The target is the bacterial flagellar assembly factor FliW: MKIATKYHGDIEIHEKDIVRFEQGIPGFLEEKQFVLLPLEDTPFIILQSVNTPALGFVLIEPFSYFPTYEIDLDDNTLEQLQITGEQDVALYVILTVADPFDDTTANLQAPIVINVHKRLGKQVILTNTNYKTKHRLFPEKVAK

The starting antibody Fv, numbered sequentially along each chain, is: VH: QITLKESGPTLVKPTQTLTLTCTVSGFSLTKRVVHWIRQPPGKALEWLGVIITNRLIFYNAAFMSRLTITKDNSKNQVVLTMNNMDPVDTATYYCARLIKDKYAFAYWGQGTLVTVSS VL: DIQMTQSPSSLSASVGDRVTITCKASQDISTDLAWYQQKPGKAPKLLIYDASTRLTGVPDRFSGSGYGTDFTFTISSLQPEDIATYFCQQHFIFLITFGQGTKLEIK

Computed backbone of the complex, before any changes:
Amino acid sequence: MKIATKYHGDIEIHEKDIVRFEQGIPGFLEEKQFVLLPLEDTPFIILQSVNTPALGFVLIEPFSYFPTYEIDLDDNTLEQLQITGEQDVALYVILTVADPFDDTTANLQAPIVINVHKRLGKQVILTNTNYKTKHRLFPEKVAK
Amino acid sequence: QITLKESGPTLVKPTQTLTLTCTVSGFSLTKRVVHWIRQPPGKALEWLGVIITNRLIFYNAAFMSRLTITKDNSKNQVVLTMNNMDPVDTATYYCARLIKDKYAFAYWGQGTLVTVSS
Amino acid sequence: DIQMTQSPSSLSASVGDRVTITCKASQDISTDLAWYQQKPGKAPKLLIYDASTRLTGVPDRFSGSGYGTDFTFTISSLQPEDIATYFCQQHFIFLITFGQGTKLEIK
Repeated sequence: MKIATKYHGDIEIHEKDIVRFEQGIPGFLEEKQFVLLPLEDTPFIILQSVNTPALGFVLIEPFSYFPTYEIDLDDNTLEQLQITGEQDVALYVILTVADPFDDTTANLQAPIVINVHKRLGKQVILTNTNYKTKHRLFPEKVAK
Repeated sequence: QITLKESGPTLVKPTQTLTLTCTVSGFSLTKRVVHWIRQPPGKALEWLGVIITNRLIFYNAAFMSRLTITKDNSKNQVVLTMNNMDPVDTATYYCARLIKDKYAFAYWGQGTLVTVSS
Repeated sequence: DIQMTQSPSSLSASVGDRVTITCKASQDISTDLAWYQQKPGKAPKLLIYDASTRLTGVPDRFSGSGYGTDFTFTISSLQPEDIATYFCQQHFIFLITFGQGTKLEIK
């Protein structure tokens, strides 16, 4: 099937590539179908709405920038995503891309969690952590 | 088969604006990105920036107030504009492309030396 | 950003010598390090990426090793055509940074 996208133009996707967000994403509760689209030559992966071309979240895999990042998924999330083990899980975080890029932040409090086998996804709001919605990818420079 | 070539002025006066064009062949700018990198004589390479899409452009913070990078996918061109040139901006300017799946530069233009002198 | 520090800044050696250059990253970059050769007046040439993977066509006298923060580039038997500046580059994160380079000369 063909879709329009925010960053990739018009592309063809297969229905098997669609990830279902049965509860949508906070702020976008009616958006239930997404596809992951890498931006070539970059660390960025776009979580692109199938139905809304202008809606695409910029994601990264968090471990390259936050090596100690870890989360515990509660039983409700495990049930909703049908997760049976770590091999089912792909973990991403949404970026707020800044200009300059050095000021870019990642939302470590609310990762995107995907069951790669069942093709189910959710934005999970973490509650018992010190993670925040705006963590800098790069340390703050000394004030000049 | 894959080539990049920088073109533009070799001499610029202080305060003037530099415009360099990178013309590419052997690949599509819709599928691969081109970076701008410079090297002052006898000094280290300095990454300047990259344009990924019309909505996603990254600059080195040290230069971003003076840089604009644009591209024309149909003309196979990536354009660097740098305002308010100063003698410390004298350098060889390169455009370069990454190898597949890594952020290492396998493909470089020949480079163009830009001298900023009064 | 990730700072890359090379050692030594310059090096003089004889044909046939084993040459070793080091590169230190300001943080753990796994094996995401590249090595370049640059001859005077020429663009850089990528020799090695992923710390130890040679590009096709690069002679096997050139090798690299390391992980984490400490990396080594070696020329096992120096040849006259190896006169160049050599530098490292991290490719762990998108913000590209380069080492300052090591100028290699033949005695």

Every structure and every effect on binding described here comes from computation, not experiment.

The first variant combines VH p.Val33Arg in CDR-H1 with VL p.Leu95Phe in CDR-L3. VH Val33 rests against target Asp41 and hydrogen-bonds to it through the backbone, while VL Leu95 contacts target Phe101 and Phe138. The pair scores far below the starting design, which remains the incumbent. The variant cannot be placed reliably on FliW. Both replacements are larger and could crowd the interface, but their effects cannot be separated.

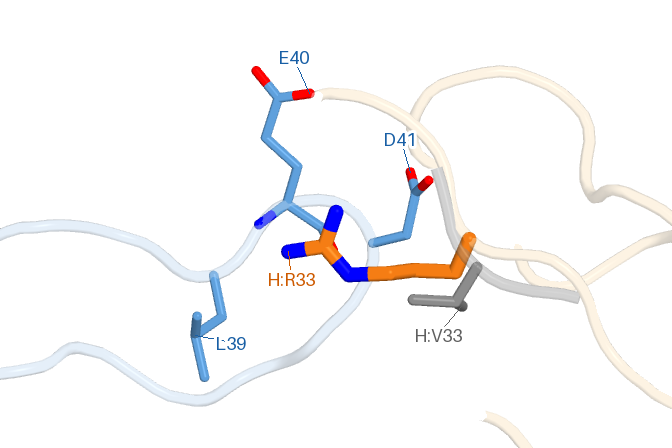
VH p.Val33Arg, with the old side chain in gray, the new one in orange, and target Leu39, Glu40 and Asp41 in blue. The close-ups each come from a single predicted structure, whose polar contacts are dashed; the text counts only contacts that most of the models share.

VL p.Ile93Leu alters a CDR-L3 residue that touches target Tyr65 and Phe138. Predicted binding is stronger, and the variant becomes the incumbent. Leucine keeps both contacts and adds target Pro43, Phe101 and Leu137. Elsewhere, VL Phe92 meets target Phe138, and VL Asp1 comes close to the similarly charged target Asp102. Since leucine and isoleucine are isomers, the likely explanation is shape: branching farther from the backbone seems to suit this hydrophobic patch.

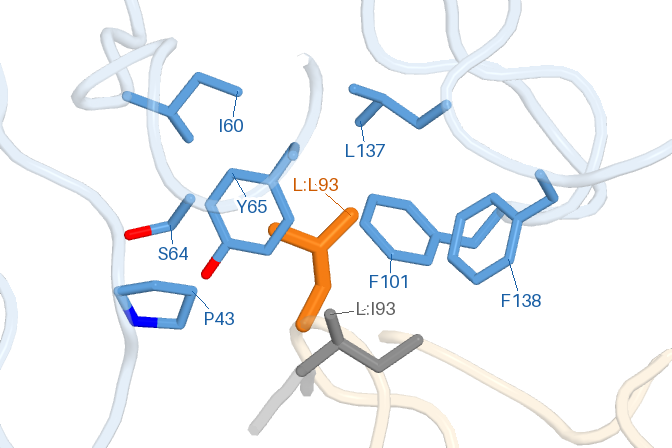
VL p.Ile93Leu among target Pro43, Tyr65, Phe101, Leu137 and Phe138.

VH p.Ile52Leu makes the same exchange in CDR-H2, where the isoleucine lies against target Leu39 and Thr42. This variant is predicted to bind much more weakly and is dropped. No dependable binding mode emerges. The site may need isoleucine's branch near the backbone, which would explain why equal size and hydrophobicity are not enough.

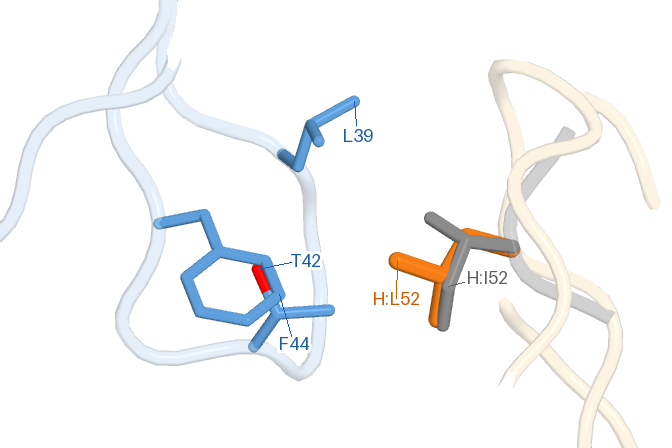
VH p.Ile52Leu, overlaid on the incumbent's pose, with target Leu39, Thr42 and Phe44.

Also in CDR-H2, VH p.Phe58Thr replaces a ring that contacts target Phe44 and Phe101. Predicted affinity is far lower, so the incumbent stays. The modelled complex is too uncertain to assign contacts. A small, partly polar threonine is probably poor cover for these aromatic target side chains.

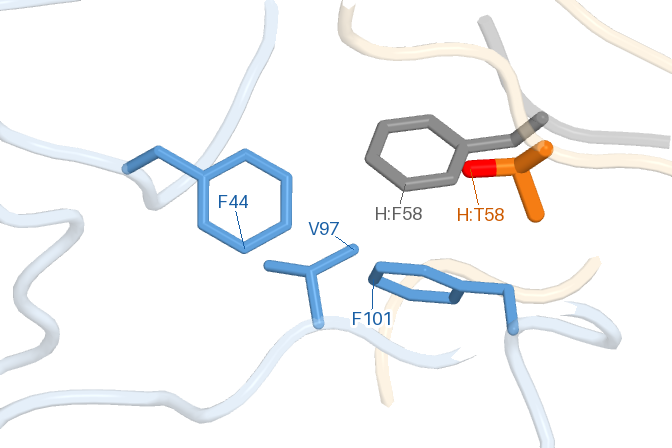
VH p.Phe58Thr facing target Phe44, Val97 and Phe101.

VL p.Phe94Tyr adds a hydroxyl to a CDR-L3 ring lying on target Thr42 and Pro43. The change is predicted to weaken binding greatly and is not kept. Without a trustworthy pose, the cause is conjecture: the hydroxyl may lack room, or may be buried without a hydrogen-bond partner.

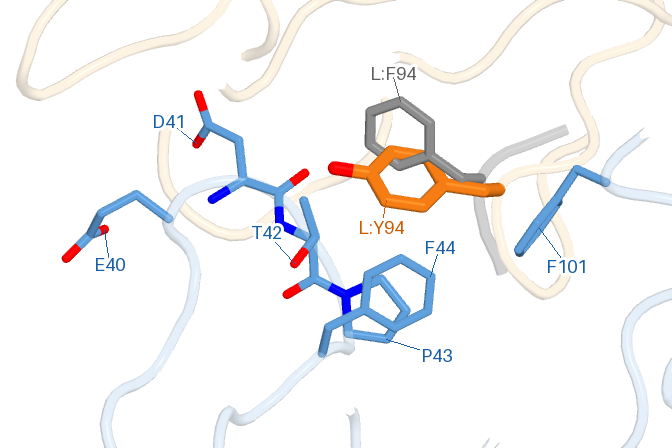
VL p.Phe94Tyr, overlaid on the incumbent's pose, with target Glu40 through Phe44 and Phe101.

In CDR-H3, VH p.Asp101Asn neutralizes a carboxylate that sits close to another, that of target Glu40. The variant scores above the incumbent and replaces it. The asparagine hydrogen-bonds to target Glu40, and also to target Asp41 through bonds involving each residue's backbone. An amide of nearly the same shape plausibly helps by removing repulsion while offering a hydrogen-bond donor to this acidic loop.

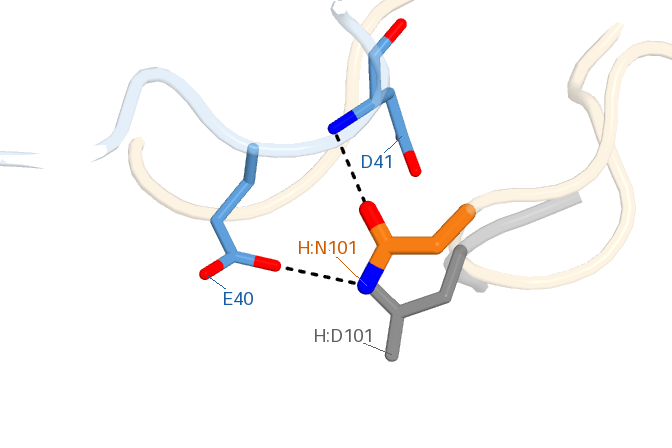
VH p.Asp101Asn beside target Glu40 and Asp41.

VH p.Val33Leu lengthens the side chain that rests on target Asp41, at the position whose backbone hydrogen-bonds to that residue. Predicted binding is far weaker, and valine stays. Leucine preserves both interactions, but VH Arg32 no longer lies against target Asp41, and VH Asn101 loses its hydrogen bond to target Glu40. The extra bulk appears to disturb how the neighbors fit around the acidic loop.

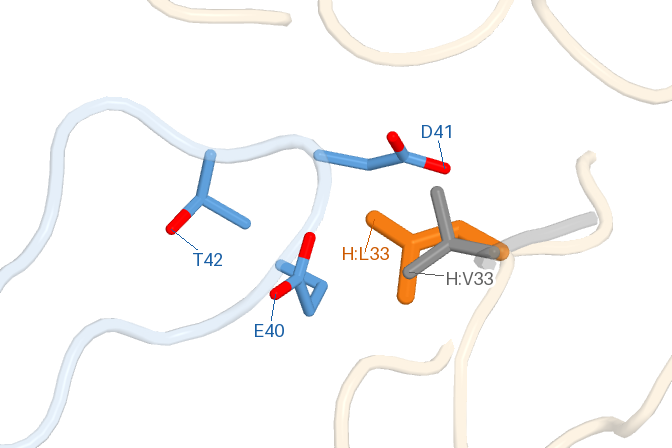
VH p.Val33Leu with target Glu40, Asp41 and Thr42.

VL p.Asp32Met changes a CDR-L1 residue that has no consistent contact with FliW. Predicted affinity is higher, and the change is carried forward. Methionine reaches target Tyr65, in a helix, probably giving that ring a nonpolar partner that the short, charged aspartate cannot supply.

The surrounding contacts shift too. VH Ala61 meets target Pro100, while VH Tyr103 touches target Pro43 and hydrogen-bonds to the backbone of target Thr42. Meanwhile, VL Phe92 leaves target Phe138, and VL Leu93 leaves target Pro43 and Phe101. The benefit may therefore not be purely local.

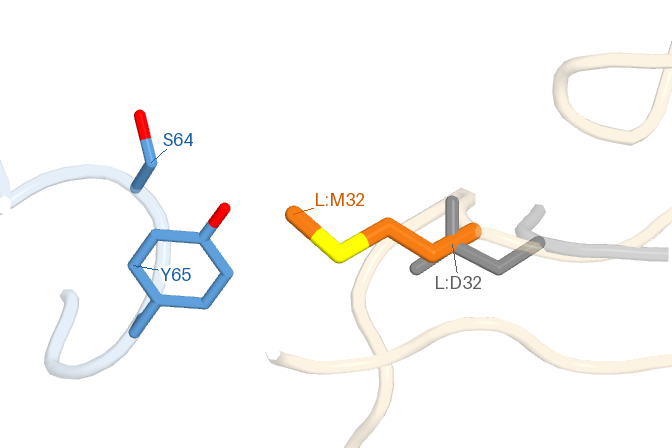
VL p.Asp32Met near target Ser64 and Tyr65.

VH p.Tyr103Phe removes the hydroxyl from the CDR-H3 tyrosine, which lies along target Asp41, Thr42 and Pro43 and hydrogen-bonds to the Thr42 backbone. The variant scores about level with the incumbent, which is retained. Phenylalanine covers the same residues without the hydrogen bond, suggesting that the bond brings little net benefit.

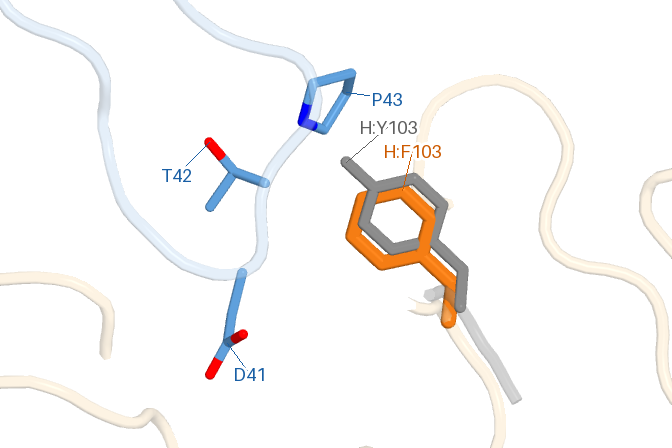
VH p.Tyr103Phe alongside target Asp41, Thr42 and Pro43.

VH p.Tyr103Met exchanges the same tyrosine, with its contacts from target Asp41 to Pro43, for a flexible chain. Predicted binding is essentially unchanged, and tyrosine is kept. Methionine only grazes target Asp41, while VL Leu95 gains a contact with target Asp102. Either the ring contributes little or small adjustments elsewhere make up for it.

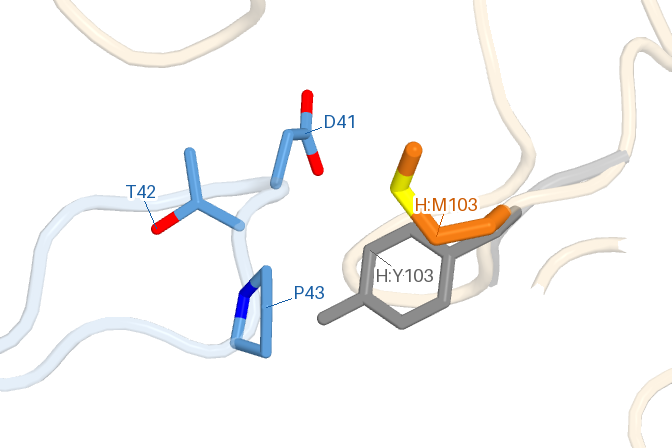
VH p.Tyr103Met with target Asp41, Thr42 and Pro43.

VH p.Phe58Ile puts a branched aliphatic side chain in place of the ring that now touches target Phe44, Val97 and Phe101. The variant is predicted to bind more tightly and takes over as the incumbent. Isoleucine holds target Phe44 and Phe101 but not Val97, and VH Ile52 now reaches target Phe44 as well. Set against the threonine result, this suggests that a smaller residue fits well provided it is fully hydrophobic. VH Asn101 again loses its hydrogen bond to target Glu40, so that loss alone is unlikely to explain the VH p.Val33Leu result.

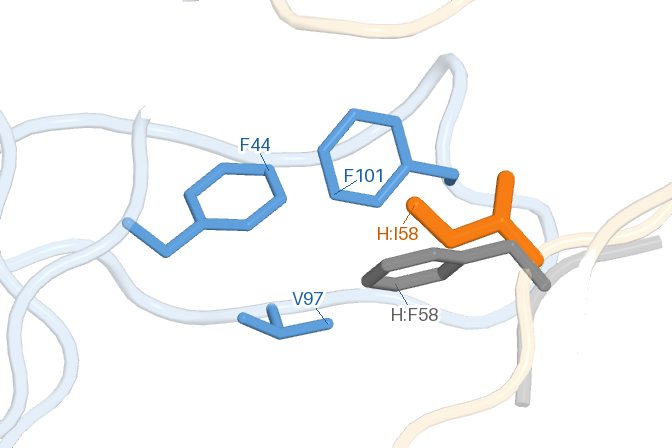
VH p.Phe58Ile facing target Phe44, Val97 and Phe101.

VH p.Lys100Arg swaps one positive residue for another in CDR-H3, where the lysine just brushes target Asp41. Predicted affinity is about the same, and the incumbent stands. Arginine finds no lasting partner on FliW, although VL Leu95 picks up target Asp102. The position seems too peripheral for the choice of cation to matter.

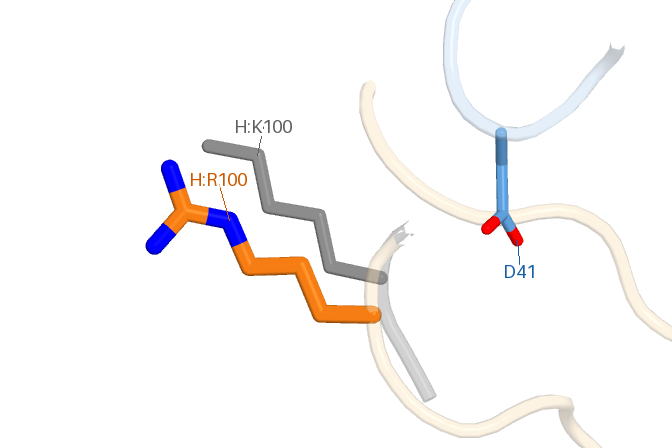
VH p.Lys100Arg and target Asp41.

VH p.Val33Tyr places an aromatic ring where valine sits against target Asp41 and supplies its backbone hydrogen bond. The variant scores far below the incumbent and is set aside. Its position on the target cannot be predicted with confidence. Together with leucine, and less directly arginine, tyrosine points to a space too tight for residues larger than valine.

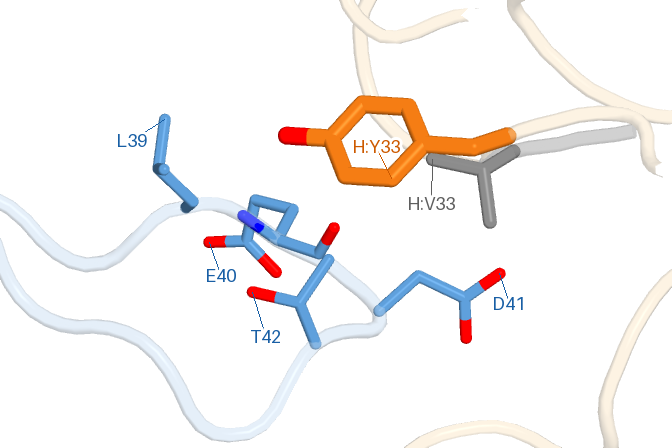
VH p.Val33Tyr, overlaid on the incumbent's pose, with target Leu39 through Thr42.

VH p.Leu98Phe in CDR-H3 comes paired with VL p.Phe94Met. VH Leu98 makes only glancing contact with target Asp41, while VL Phe94 now spans target Asp41, Thr42, Pro43 and Phe44. Together the changes are predicted to strengthen binding, and both enter the incumbent. VH Phe98 settles against target Asp41, and VL Met94 keeps target Thr42, Pro43 and Phe44.

Beyond these sites, VH Leu56 meets target Phe44, VL Phe92 meets target Leu137, and VH Asn101 regains its hydrogen bond to target Glu40. The contacts of VH Ala61 with target Pro100 and of VL Leu93 with target Ile60 disappear. A larger residue on one chain and a more pliable one on the other may cradle the target loop better, but neither change can be credited alone.

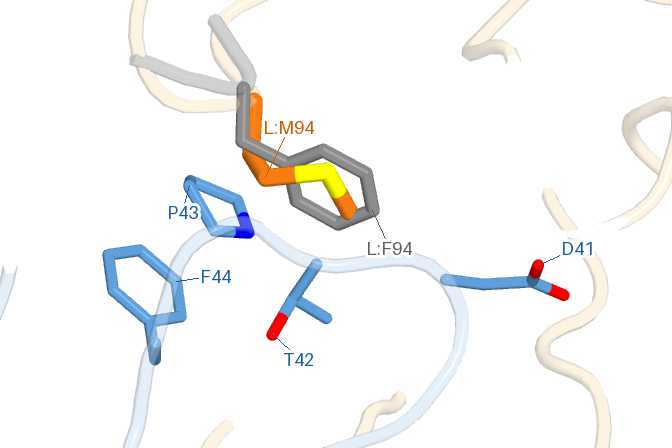
VL p.Phe94Met with target Asp41, Thr42, Pro43 and Phe44.

VH p.Tyr103Leu replaces the tyrosine that still covers target Asp41 to Pro43 and bonds to the backbone of target Thr42. There is no clear difference in predicted binding, so the change is not adopted. Leucine touches only target Asp41. VL Leu93 regains target Ile60, VH Met64 loses target Asp99, and the charge of VL Asp1 is no longer close to target Asp102. As with phenylalanine and methionine, the tyrosine's particular contacts appear dispensable.

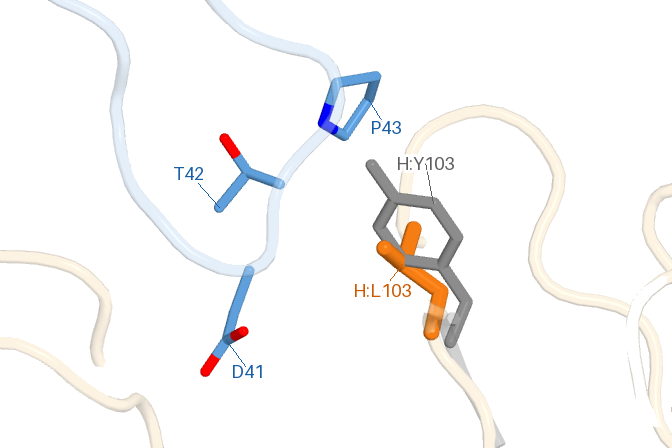
VH p.Tyr103Leu beside target Asp41, Thr42 and Pro43.

VH p.Ile58Leu moves the branch point of the side chain contacting target Phe44 and Phe101. The variant scores on a par with the incumbent, and isoleucine remains. Leucine retains only target Phe101. Unlike VH position 52, this site seems to need a medium-sized hydrophobic residue without demanding an exact shape.

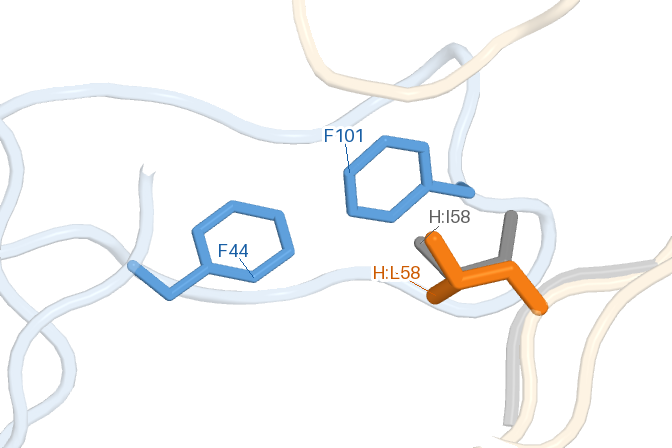
VH p.Ile58Leu with target Phe44 and Phe101.

VL p.Phe92Glu introduces a charge in CDR-L3, where the ring touches target Tyr65, Leu137 and Phe138. Predicted affinity is lower, and the incumbent is unchanged. Glutamate keeps only target Tyr65. VL Leu93 loses target Phe44 and Phe101 while gaining Pro43, VH Leu56 loses target Phe44, and VH Ala61 regains target Pro100. A carboxylate is probably a poor match for this nonpolar surface, and it seems to loosen the adjacent packing.

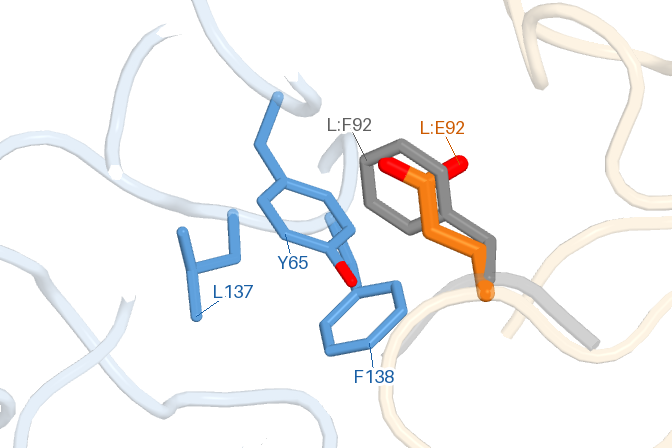
VL p.Phe92Glu near target Tyr65, Leu137 and Phe138.

The best design overall carries VH p.Phe58Ile, p.Leu98Phe and p.Asp101Asn with VL p.Asp32Met, p.Ile93Leu and p.Phe94Met. It scores far above the starting design, and its interface is predicted with confidence.

Its sequence is: VH: QITLKESGPTLVKPTQTLTLTCTVSGFSLTKRVVHWIRQPPGKALEWLGVIITNRLIIYNAAFMSRLTITKDNSKNQVVLTMNNMDPVDTATYYCARFIKNKYAFAYWGQGTLVTVSS VL: DIQMTQSPSSLSASVGDRVTITCKASQDISTMLAWYQQKPGKAPKLLIYDASTRLTGVPDRFSGSGYGTDFTFTISSLQPEDIATYFCQQHFLMLITFGQGTKLEIK

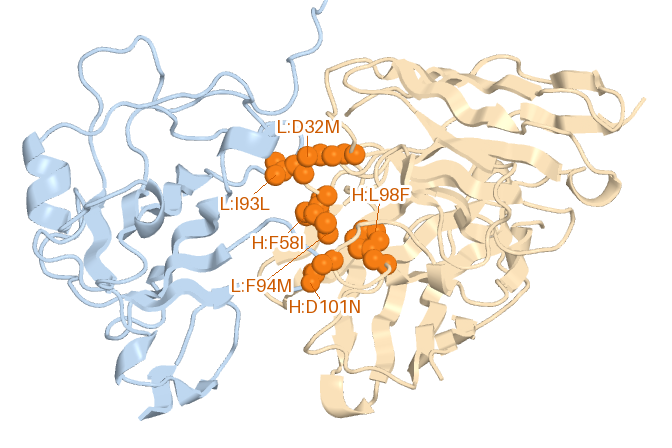
The whole final complex, with FliW in pale blue, the Fv in pale orange and the side chains that differ from the start as orange spheres.

The predictions favor a binder that fits closely around the FliW loop from Leu39 to Phe44. At its acidic Glu40 and Asp41, they favor positive or neutral polar partners: VH Arg32 forms salt bridges, and VH Asn101 provides hydrogen bonds. The same loop calls for a small valine at VH 33 and isoleucine at VH 52. Phenylalanine at VH 98 and methionine at VL 94 are supported as a pair.

On the hydrophobic surface formed by target Phe44, Tyr65, Phe101, Leu137 and Phe138, the predictions favor nonpolar side chains: isoleucine or leucine at VH 58, methionine at VL 32, phenylalanine at VL 92 and leucine at VL 93. VL Leu95 also sits here, although no variant tests it alone. There is more freedom at VH 103, which accepts several hydrophobic residues, and at VH 100, which takes lysine or arginine.

The features to avoid, because they are expected to weaken binding, are added bulk at VH 33, leucine at VH 52, a small polar residue at VH 58, tyrosine at VL 94, and a negative charge at VH 101 or VL 92.